Engineer: The target is a GST N-terminal domain-containing protein from Pseudomonadota: MASQTTLYYAAGTCAQAVLIALYEADAQFTLKTLSFADNEQRSPEYLSINPKGRVPALATERGVLTETPALLLYVAGVVA

The starting binder is a nanobody, numbered sequentially along its chain: DVQLVESGGGVVQPGGSLRLSCVASGYTSSIYAMGWYRQAPGKEREKVAHIYSFGIILYADSAKGRFTISRDESKNTVYLQMNSLRPEDTAAYYCRALLQDHYGNYWGQGTLVTVSS

Here is the predicted structure of the unmutated complex.
Amino acid sequence: MASQTTLYYAAGTCAQAVLIALYEADAQFTLKTLSFADNEQRSPEYLSINPKGRVPALATERGVLTETPALLLYVAGVVA
Amino acid sequence: DVQLVESGGGVVQPGGSLRLSCVASGYTSSIYAMGWYRQAPGKEREKVAHIYSFGIILYADSAKGRFTISRDESKNTVYLQMNSLRPEDTAAYYCRALLQDHYGNYWGQGTLVTVSS
Repeated sequence: MASQTTLYYAAGTCAQAVLIALYEADAQFTLKTLSFADNEQRSPEYLSINPKGRVPALATERGVLTETPALLLYVAGVVA
Repeated sequence: DVQLVESGGGVVQPGGSLRLSCVASGYTSSIYAMGWYRQAPGKEREKVAHIYSFGIILYADSAKGRFTISRDESKNTVYLQMNSLRPEDTAAYYCRALLQDHYGNYWGQGTLVTVSS
């Protein structure tokens, strides 16, 4: 069974780069889209996952990773 | 249940063209990406082309200039137009889709493309 990995994402944000990287790498993940128009990034539900209230956030079995450049390195695995 | 059904495969001479279709059904219409992969006998499955809902299209090097991916959003259908076909394009072609509320690992059963003289 694939590991439980969730990308928290919003259209038109830097999170799109992480979405592309995951999909191009054939990664197994769940996509959860937040509406900034509805202020969902500040909802109690989302803040319990990422207290910074930002996207992207990548929830993994080891914890939640944030910051787009760090996530791109993580998705690339071992960058040669 | 989400289902992806590929069609359009067949036998064609080198230099010929085929258009593959993949229809997604059994879910809501929130598809973030669709794409085509292929697997030739004795080889690993490889990416051919991906199309994203936000308008980005990415091709494998082997497909650039010969294949065109497109999507009909009203019908939840993705197409792969394959031109200038070569014997090395012979493979089973698979559709893949990434949906909003699922793992992004939905695959079709495949459609066979044979390019032979």

Analyst: Every structure here, and every gain, loss or lack of change in binding, is a computational estimate rather than a measurement.

Engineer: Should I expect F54→L, in the binder's CDR2, to boost binding?

Analyst: The starting binder has no reliable placement on the target, so F54's contacts are unknown. Expect a decline with leucine. The mutant can't be placed reliably either, which leaves the result unexplained. The starting design remains the incumbent.

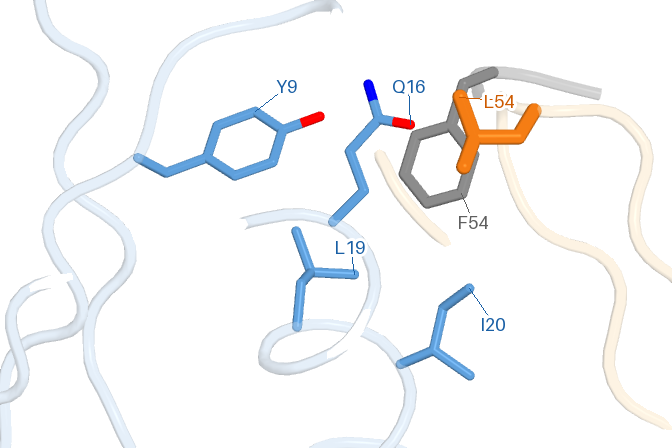
Binder replacement F54→L, with the old side chain gray, the new one orange, and target Y9, Q16, L19 and I20 blue. Each close-up shows one of several predicted models, with close polar atoms joined by dashes; only those that persist from model to model count as bonds in the text.

Engineer: Does D101→N, in CDR3, weaken or strengthen the association?

Analyst: D101's contacts are likewise unknown, but the replacement is predicted to strengthen it, and this mutant becomes the incumbent. The binder now takes a defined position, with N101 hydrogen-bonding backbone to backbone with L31 on a target strand. Aspartate has the same backbone, so the benefit may come from removing its negative charge.

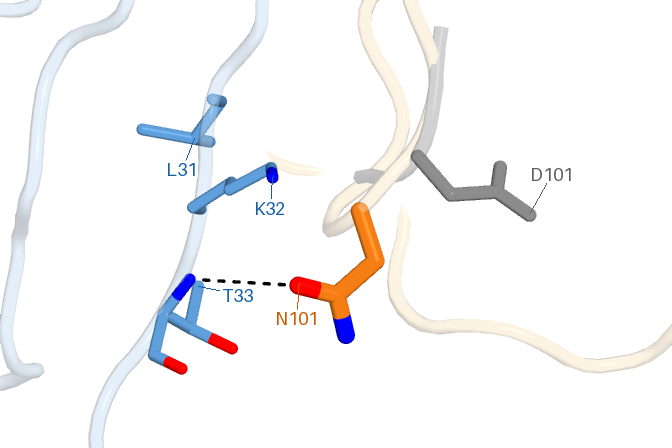
D101→N with target L31, K32 and T33.

Engineer: Does binding survive Y52→F/I56→F/Q100→V intact?

Analyst: In CDR2, Y52 rests against target I20 and Y23 and hydrogen-bonds to E24, while I56 grazes target I20. In CDR3, Q100 contacts and hydrogen-bonds to target T33.

Predicted binding survives and improves, so all three carry forward. F52 covers target L19, I20 and Y23, F56 sits against I20, and V100 against T33. Binder Y32 gains a hydrogen bond to target Y9 but leaves T33, binder K47 forms a salt bridge with target D26, and binder H50 loses target E24. Fuller coverage of the hydrophobic helix face plausibly helps, though no single replacement can be credited.

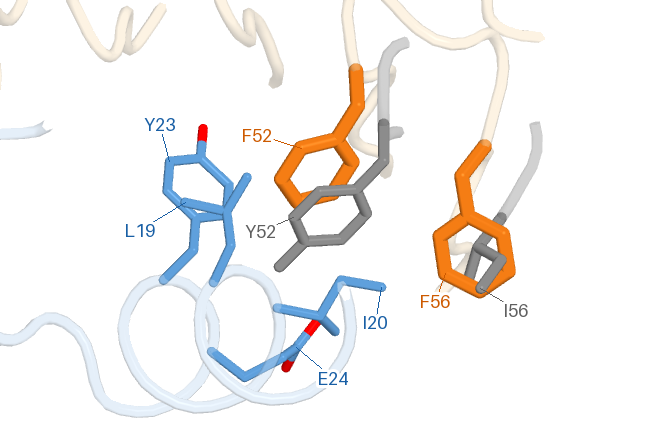
Y52→F/I56→F with target L19, I20, Y23 and E24.

Engineer: Would G104→D compromise the binder's hold?

Analyst: G104, in CDR3, shares a backbone hydrogen bond with target F29. Yes, the hold is expected to weaken, so glycine stays. D104 keeps that bond and adds contact with F29, so the contacts alone don't explain the decline. A carboxylate may be costly to shield from water beside that ring.

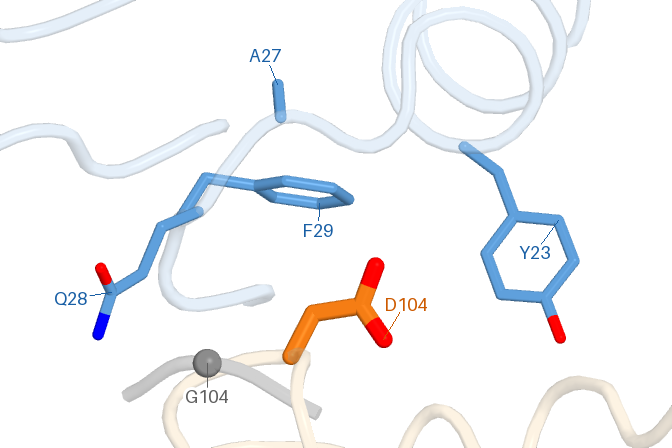
G104→D with target Y23, A27, Q28 and F29.

Engineer: Rate Y32→E/L58→R as a modification to binding.

Analyst: Y32, in CDR1, hydrogen-bonds to target Y9 and lies against Y9, L19 and L31. L58, in CDR2, touches target E24.

Beneficial, by prediction, and both join the incumbent. E32 retains the contacts with target L19 and L31, while R58 adds a salt bridge to E24. Giving that acid a positive partner is a plausible cause, though the two replacements aren't separated.

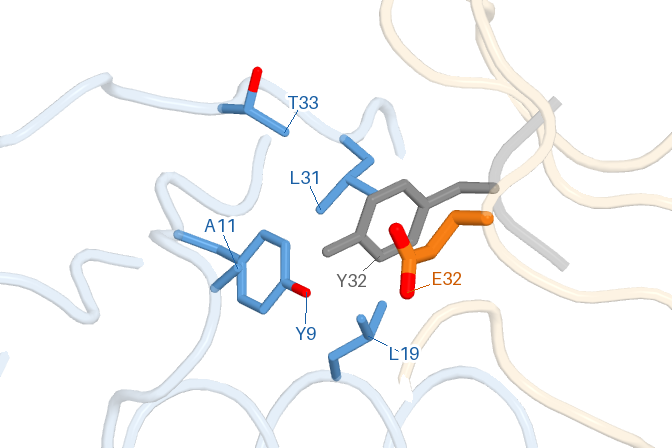
Y32→E with target Y9, L19, L31 and T33.

Engineer: Is binding impaired by H50→D/R58→H/N101→H?

Analyst: In the incumbent, CDR2's H50 touches target Y23 and again hydrogen-bonds to E24. R58 pairs with that same acid, and N101 bonds to the backbone of target L31.

Yes, predicted binding is impaired, and the incumbent stands. D50 puts a negative charge near target E24, and H58 offers a hydrogen bond in place of the salt bridge. H101 keeps its backbone bond and adds target K32. In the framework, Y37 loses its bond to target D26, while K47 trades a hydrogen bond to E24's backbone for a salt bridge. Poorer charge matching around E24 probably contributes.

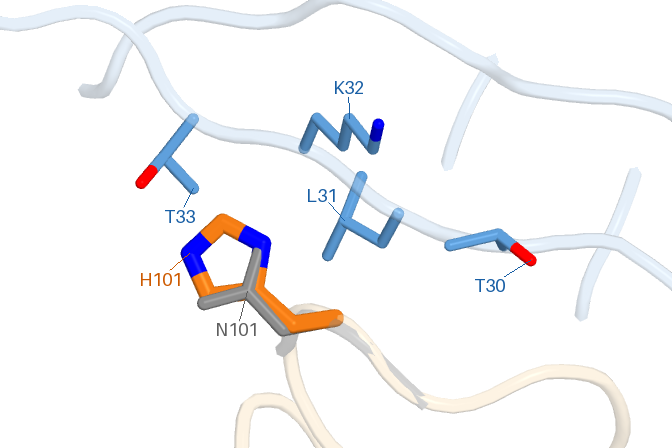
N101→H with target T30, L31, K32 and T33.

Engineer: Should I expect A33→L/G35→N, both in CDR1, to boost binding?

Analyst: A33 sits against target Y23, and G35 only brushes it. No, expect a steep decline; neither is kept. Both new side chains contact Y23, with N35 hydrogen-bonding to it, and binder E32 and V100 gain contacts with target Y9 and L31, respectively. But binder L98 loses Y23, and binder R96 loses its bond to Y23's backbone. The added bulk seems to crowd CDR3 away from this tyrosine.

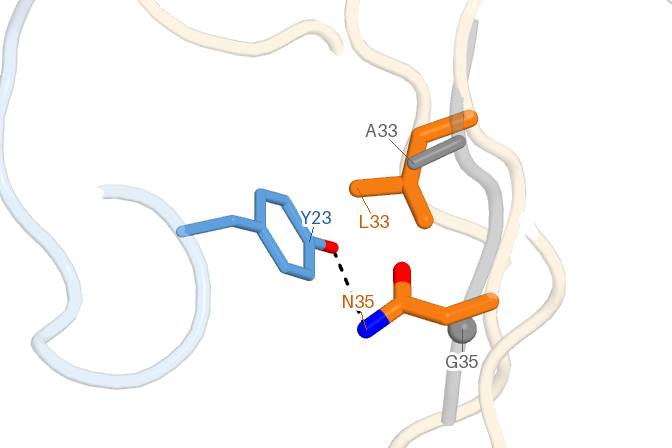
A33→L/G35→N with target Y23.

Engineer: Does E32→Q/N101→Q/Y103→N weaken or strengthen the association?

Analyst: E32 touches target L19 and L31, N101 bonds to L31's backbone, and CDR3's Y103 lies across target S3, Q28 and F29.

It weakens the modelled association greatly, so the incumbent stays. Q32 keeps only target L31, while Q101 holds its bond and adds target K32. N103 finds no lasting contact, and its neighbor G104 loses the backbone bond to target F29. Losing the aromatic ring may loosen this stretch of CDR3, though the other replacements could share the blame.

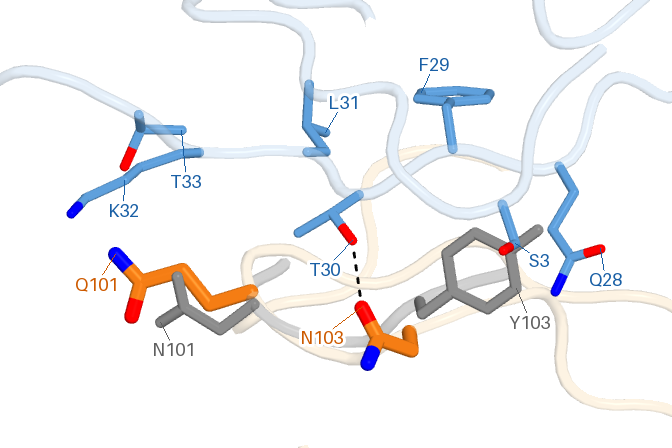
N101→Q/Y103→N with target S3, Q28, F29, L31 and K32.

Engineer: Does binding survive Y103→R intact, given the tyrosine's contacts with target S3, Q28 and F29?

Analyst: No, it is predicted to weaken, and tyrosine stays. R103 touches target S3 and hydrogen-bonds to its backbone, but gives up Q28 and F29. Binder E32 gains a bond to target Y9. The new polar contacts apparently can't make up for a ring lying over that loop.

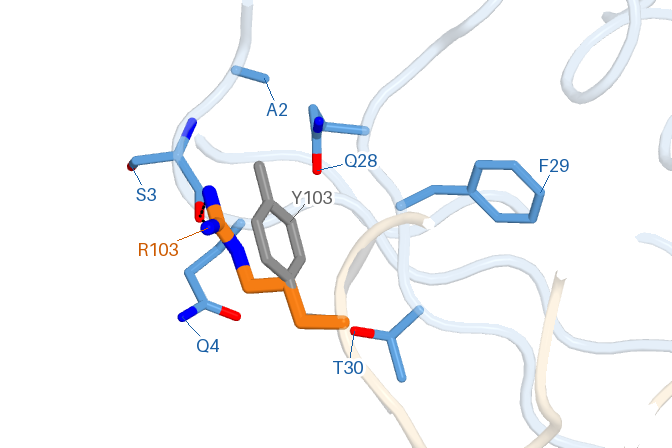
Y103→R with target S3, Q4, Q28 and F29.

Engineer: Is binding impaired by N101→G, where the binder bonds to target L31?

Analyst: No, predicted binding is roughly preserved, and the incumbent keeps N101. Glycine makes the same backbone bond, suggesting that the asparagine side chain adds little. That fits the idea that the earlier gain came from removing aspartate's charge.

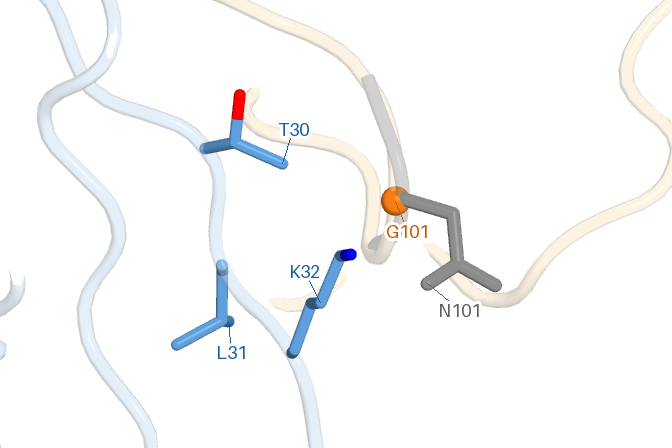
N101→G with target T30, L31 and K32.

Engineer: Would L99→E/H102→Y/N105→S compromise the hold?

Analyst: These CDR3 residues only skim the target: L99 at L31, H102 at F29, T30 and L31, and N105 at Y23, A27 and Q28.

Unlikely; the hold is predicted to tighten, and all three carry forward. E99 has no persistent contact, Y102 grazes target F29 and T30, and S105 grazes Q28. Binder V100 now also rests on target L31. These contacts explain little, so the benefit may be indirect, perhaps through the loop's shape.

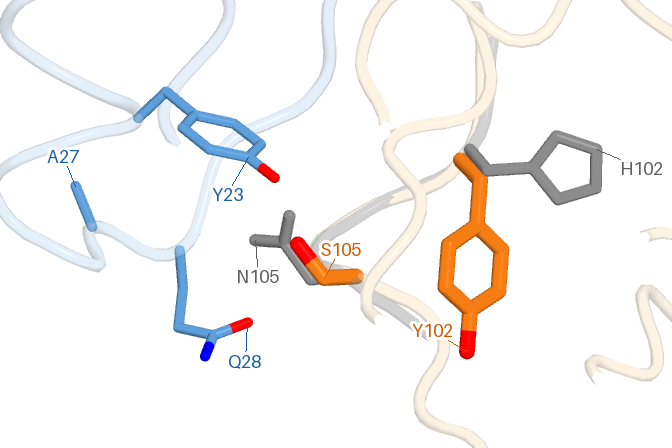
H102→Y/N105→S with target Y23, A27 and Q28.

Engineer: How would you rate R96→K/Y103→K/G104→S?

Analyst: R96, in CDR3, touches target Y23, bonds to its backbone and forms a salt bridge with D26. Y103 now covers target Q4, Q28 and F29, and G104 bonds to F29's backbone.

Harmful to predicted binding, so none is kept. K96 reproduces arginine's contacts. S104 keeps the backbone bond, leans on target F29 and adds bonds to the backbones of A27 and F29. Binder Y37 and L98 gain contact with target D26 and L31, respectively. K103, however, hardly reaches F29, making the lost ring the leading suspect.

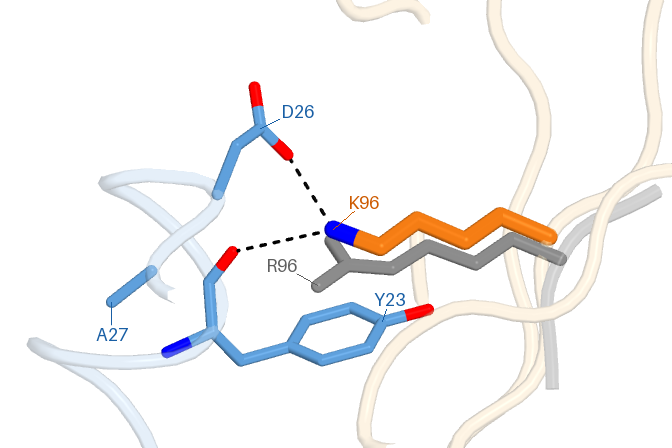
R96→K with target Y23, D26 and A27.

Engineer: Should I expect a boost from F54→Y/G104→S?

Analyst: F54 lies against target Q16 and I20, and G104 bonds to target F29. No, expect a sharp drop in binding; the incumbent stands. The mutant has no dependable placement, so there are no contacts to interpret, and I can't divide the blame between the replacements.

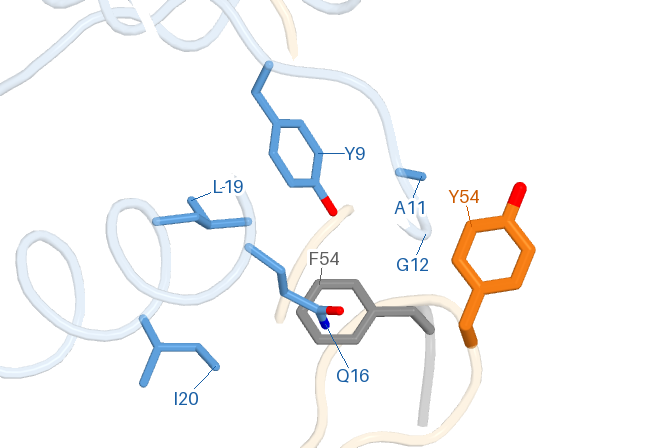
F54→Y with target A11, G12, Q16 and I20.

Engineer: Does F54→Y/Y103→R/G104→A weaken or strengthen the association?

Analyst: F54 covers target Q16 and I20, Y103 covers target Q4, Q28 and F29, and G104 supplies the bond to F29.

It weakens the computed association severely, and none carries forward. Y54 shifts to target A11 and G12, R103 only bonds to the backbone of target S3, and binder H50 no longer presses against target E24. A104 preserves the backbone bond. Disturbing two aromatic contacts at once may explain the size of the loss.

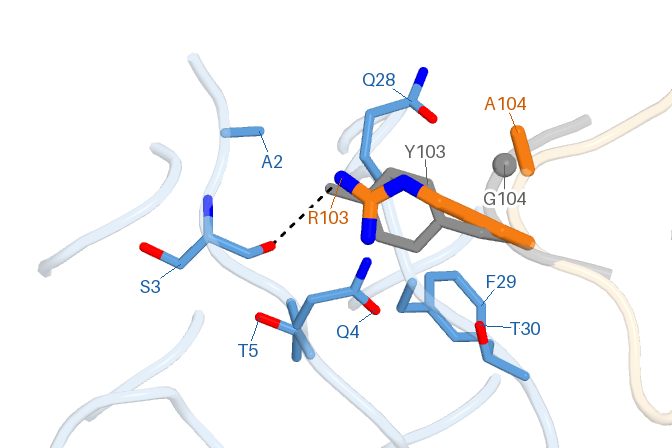
Y103→R/G104→A with target S3, Q4, Q28 and F29.

Engineer: Does binding survive L98→S/Y103→A intact?

Analyst: L98, in CDR3, nestles against target Y23 and F29, while Y103 spans target Q4, Q28 and F29.

No, predicted binding falls a long way, so both original residues stay. S98 keeps only target Y23, A103 just brushes target Q28, F29 and T30, and binder H50 again loses its packing against target E24. Shrinking both side chains probably strips away much of the nonpolar cover around F29.

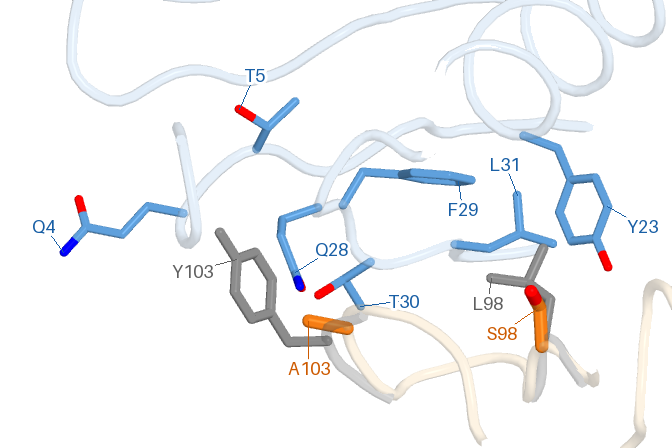
L98→S/Y103→A with target Q4, Y23, Q28 and F29.

Engineer: Is binding impaired by R58→Y/L98→F/N101→F?

Analyst: R58 forms the salt bridge with target E24, L98 touches target Y23 and F29, and N101 bonds to target L31.

Yes, badly impaired in the prediction, and the incumbent is unchanged. The mutant can't be positioned with confidence. Lost charge pairing or crowding by the new rings could be responsible, but both are conjecture.

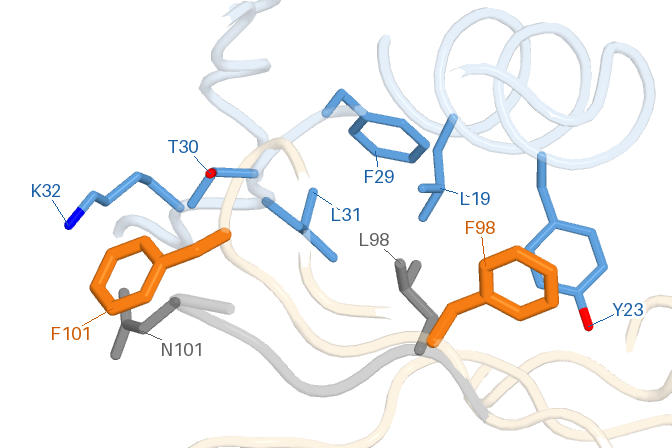
L98→F/N101→F, with the mutant laid onto the incumbent's pose beside target Y23, F29, L31 and K32.

Engineer: Would V100→F/Y103→N/G104→S compromise the hold?

Analyst: V100 rests on target L31 and T33, Y103 rests on target Q4, Q28 and F29, and G104 pairs with F29's backbone.

Yes, the modelled hold is heavily compromised, so none is adopted. F100 keeps valine's contacts and reaches target Y9, and binder L98 gains target L31. S104 touches and hydrogen-bonds to target F29, but the backbone pairing is gone, and N103 has no stable partner. The earlier mutant containing Y103→N also lost that pairing, which suggests the tyrosine helps seat the loop.

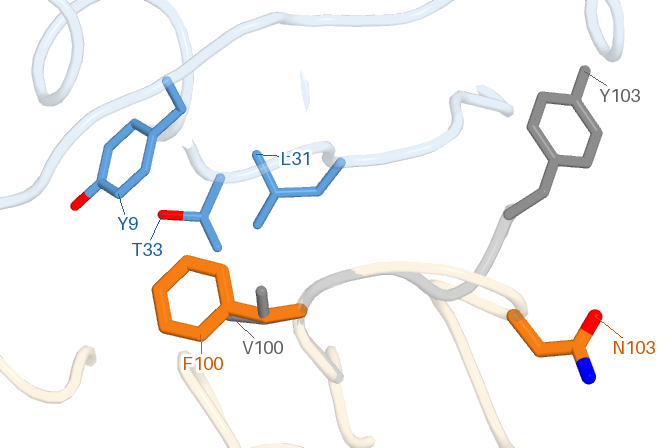
V100→F/Y103→N, with the incumbent laid onto the mutant's pose beside target Y9, L31 and T33.

Engineer: Rate L98→H, which replaces the leucine against target Y23 and F29.

Analyst: Harmful, going by predicted binding, so leucine stays. H98 keeps both contacts and adds a hydrogen bond to F29's backbone, and binder R58 settles against target E24. No lost contact explains the decline. A polar ring may simply suit this aromatic patch less well than leucine does.

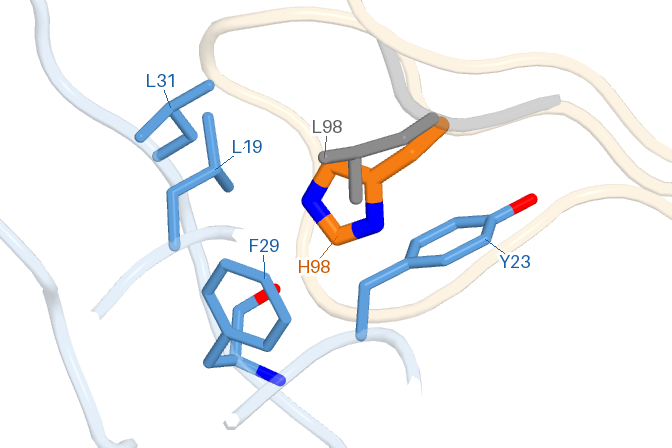
L98→H with target L19, Y23, F29 and L31.

Engineer: Which design comes out best overall?

Analyst: The incumbent carrying Y32→E/Y52→F/I56→F/L58→R/L99→E/Q100→V/D101→N/H102→Y/N105→S. It is predicted to bind far better than the starting design, with moderate confidence in its modelled interface.

Its sequence is: DVQLVESGGGVVQPGGSLRLSCVASGYTSSIEAMGWYRQAPGKEREKVAHIFSFGFIRYADSAKGRFTISRDESKNTVYLQMNSLRPEDTAAYYCRALEVNYYGSYWGQGTLVTVSS

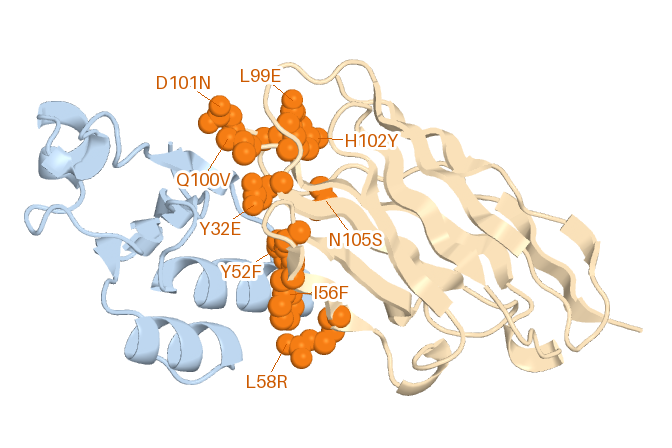
The whole final complex, with the target pale blue, the binder pale orange, and side chains that differ from the start as orange spheres.

Engineer: What does this target want from a binder?

Analyst: The predictions favor hydrophobic cover on the target helix at Q16, L19, I20 and Y23, supplied by binder F52, F54 and F56. For the target acids E24 and D26, they favor positive or hydrogen-bonding partners: binder K47, R58, R96, H50 and Y37.

In CDR3, they favor nonpolar L98 against target Y23 and F29, and aromatic Y103 over Q28 and F29. Binder V100 and E32 rest on target L31. Backbone bonds complete the interface, from asparagine or glycine at binder position 101 to target L31, and from binder G104 to target F29.

On the binder, they disfavor aspartate at 101 or 104, histidine at 98 and losing the ring at 103. With less certainty, because the replacements come in groups, they also disfavor an acid facing target E24 and extra bulk at binder positions 33 and 35. Added hydrogen bonds often fail to improve predicted binding, especially when packing around target Y23 and F29 is lost.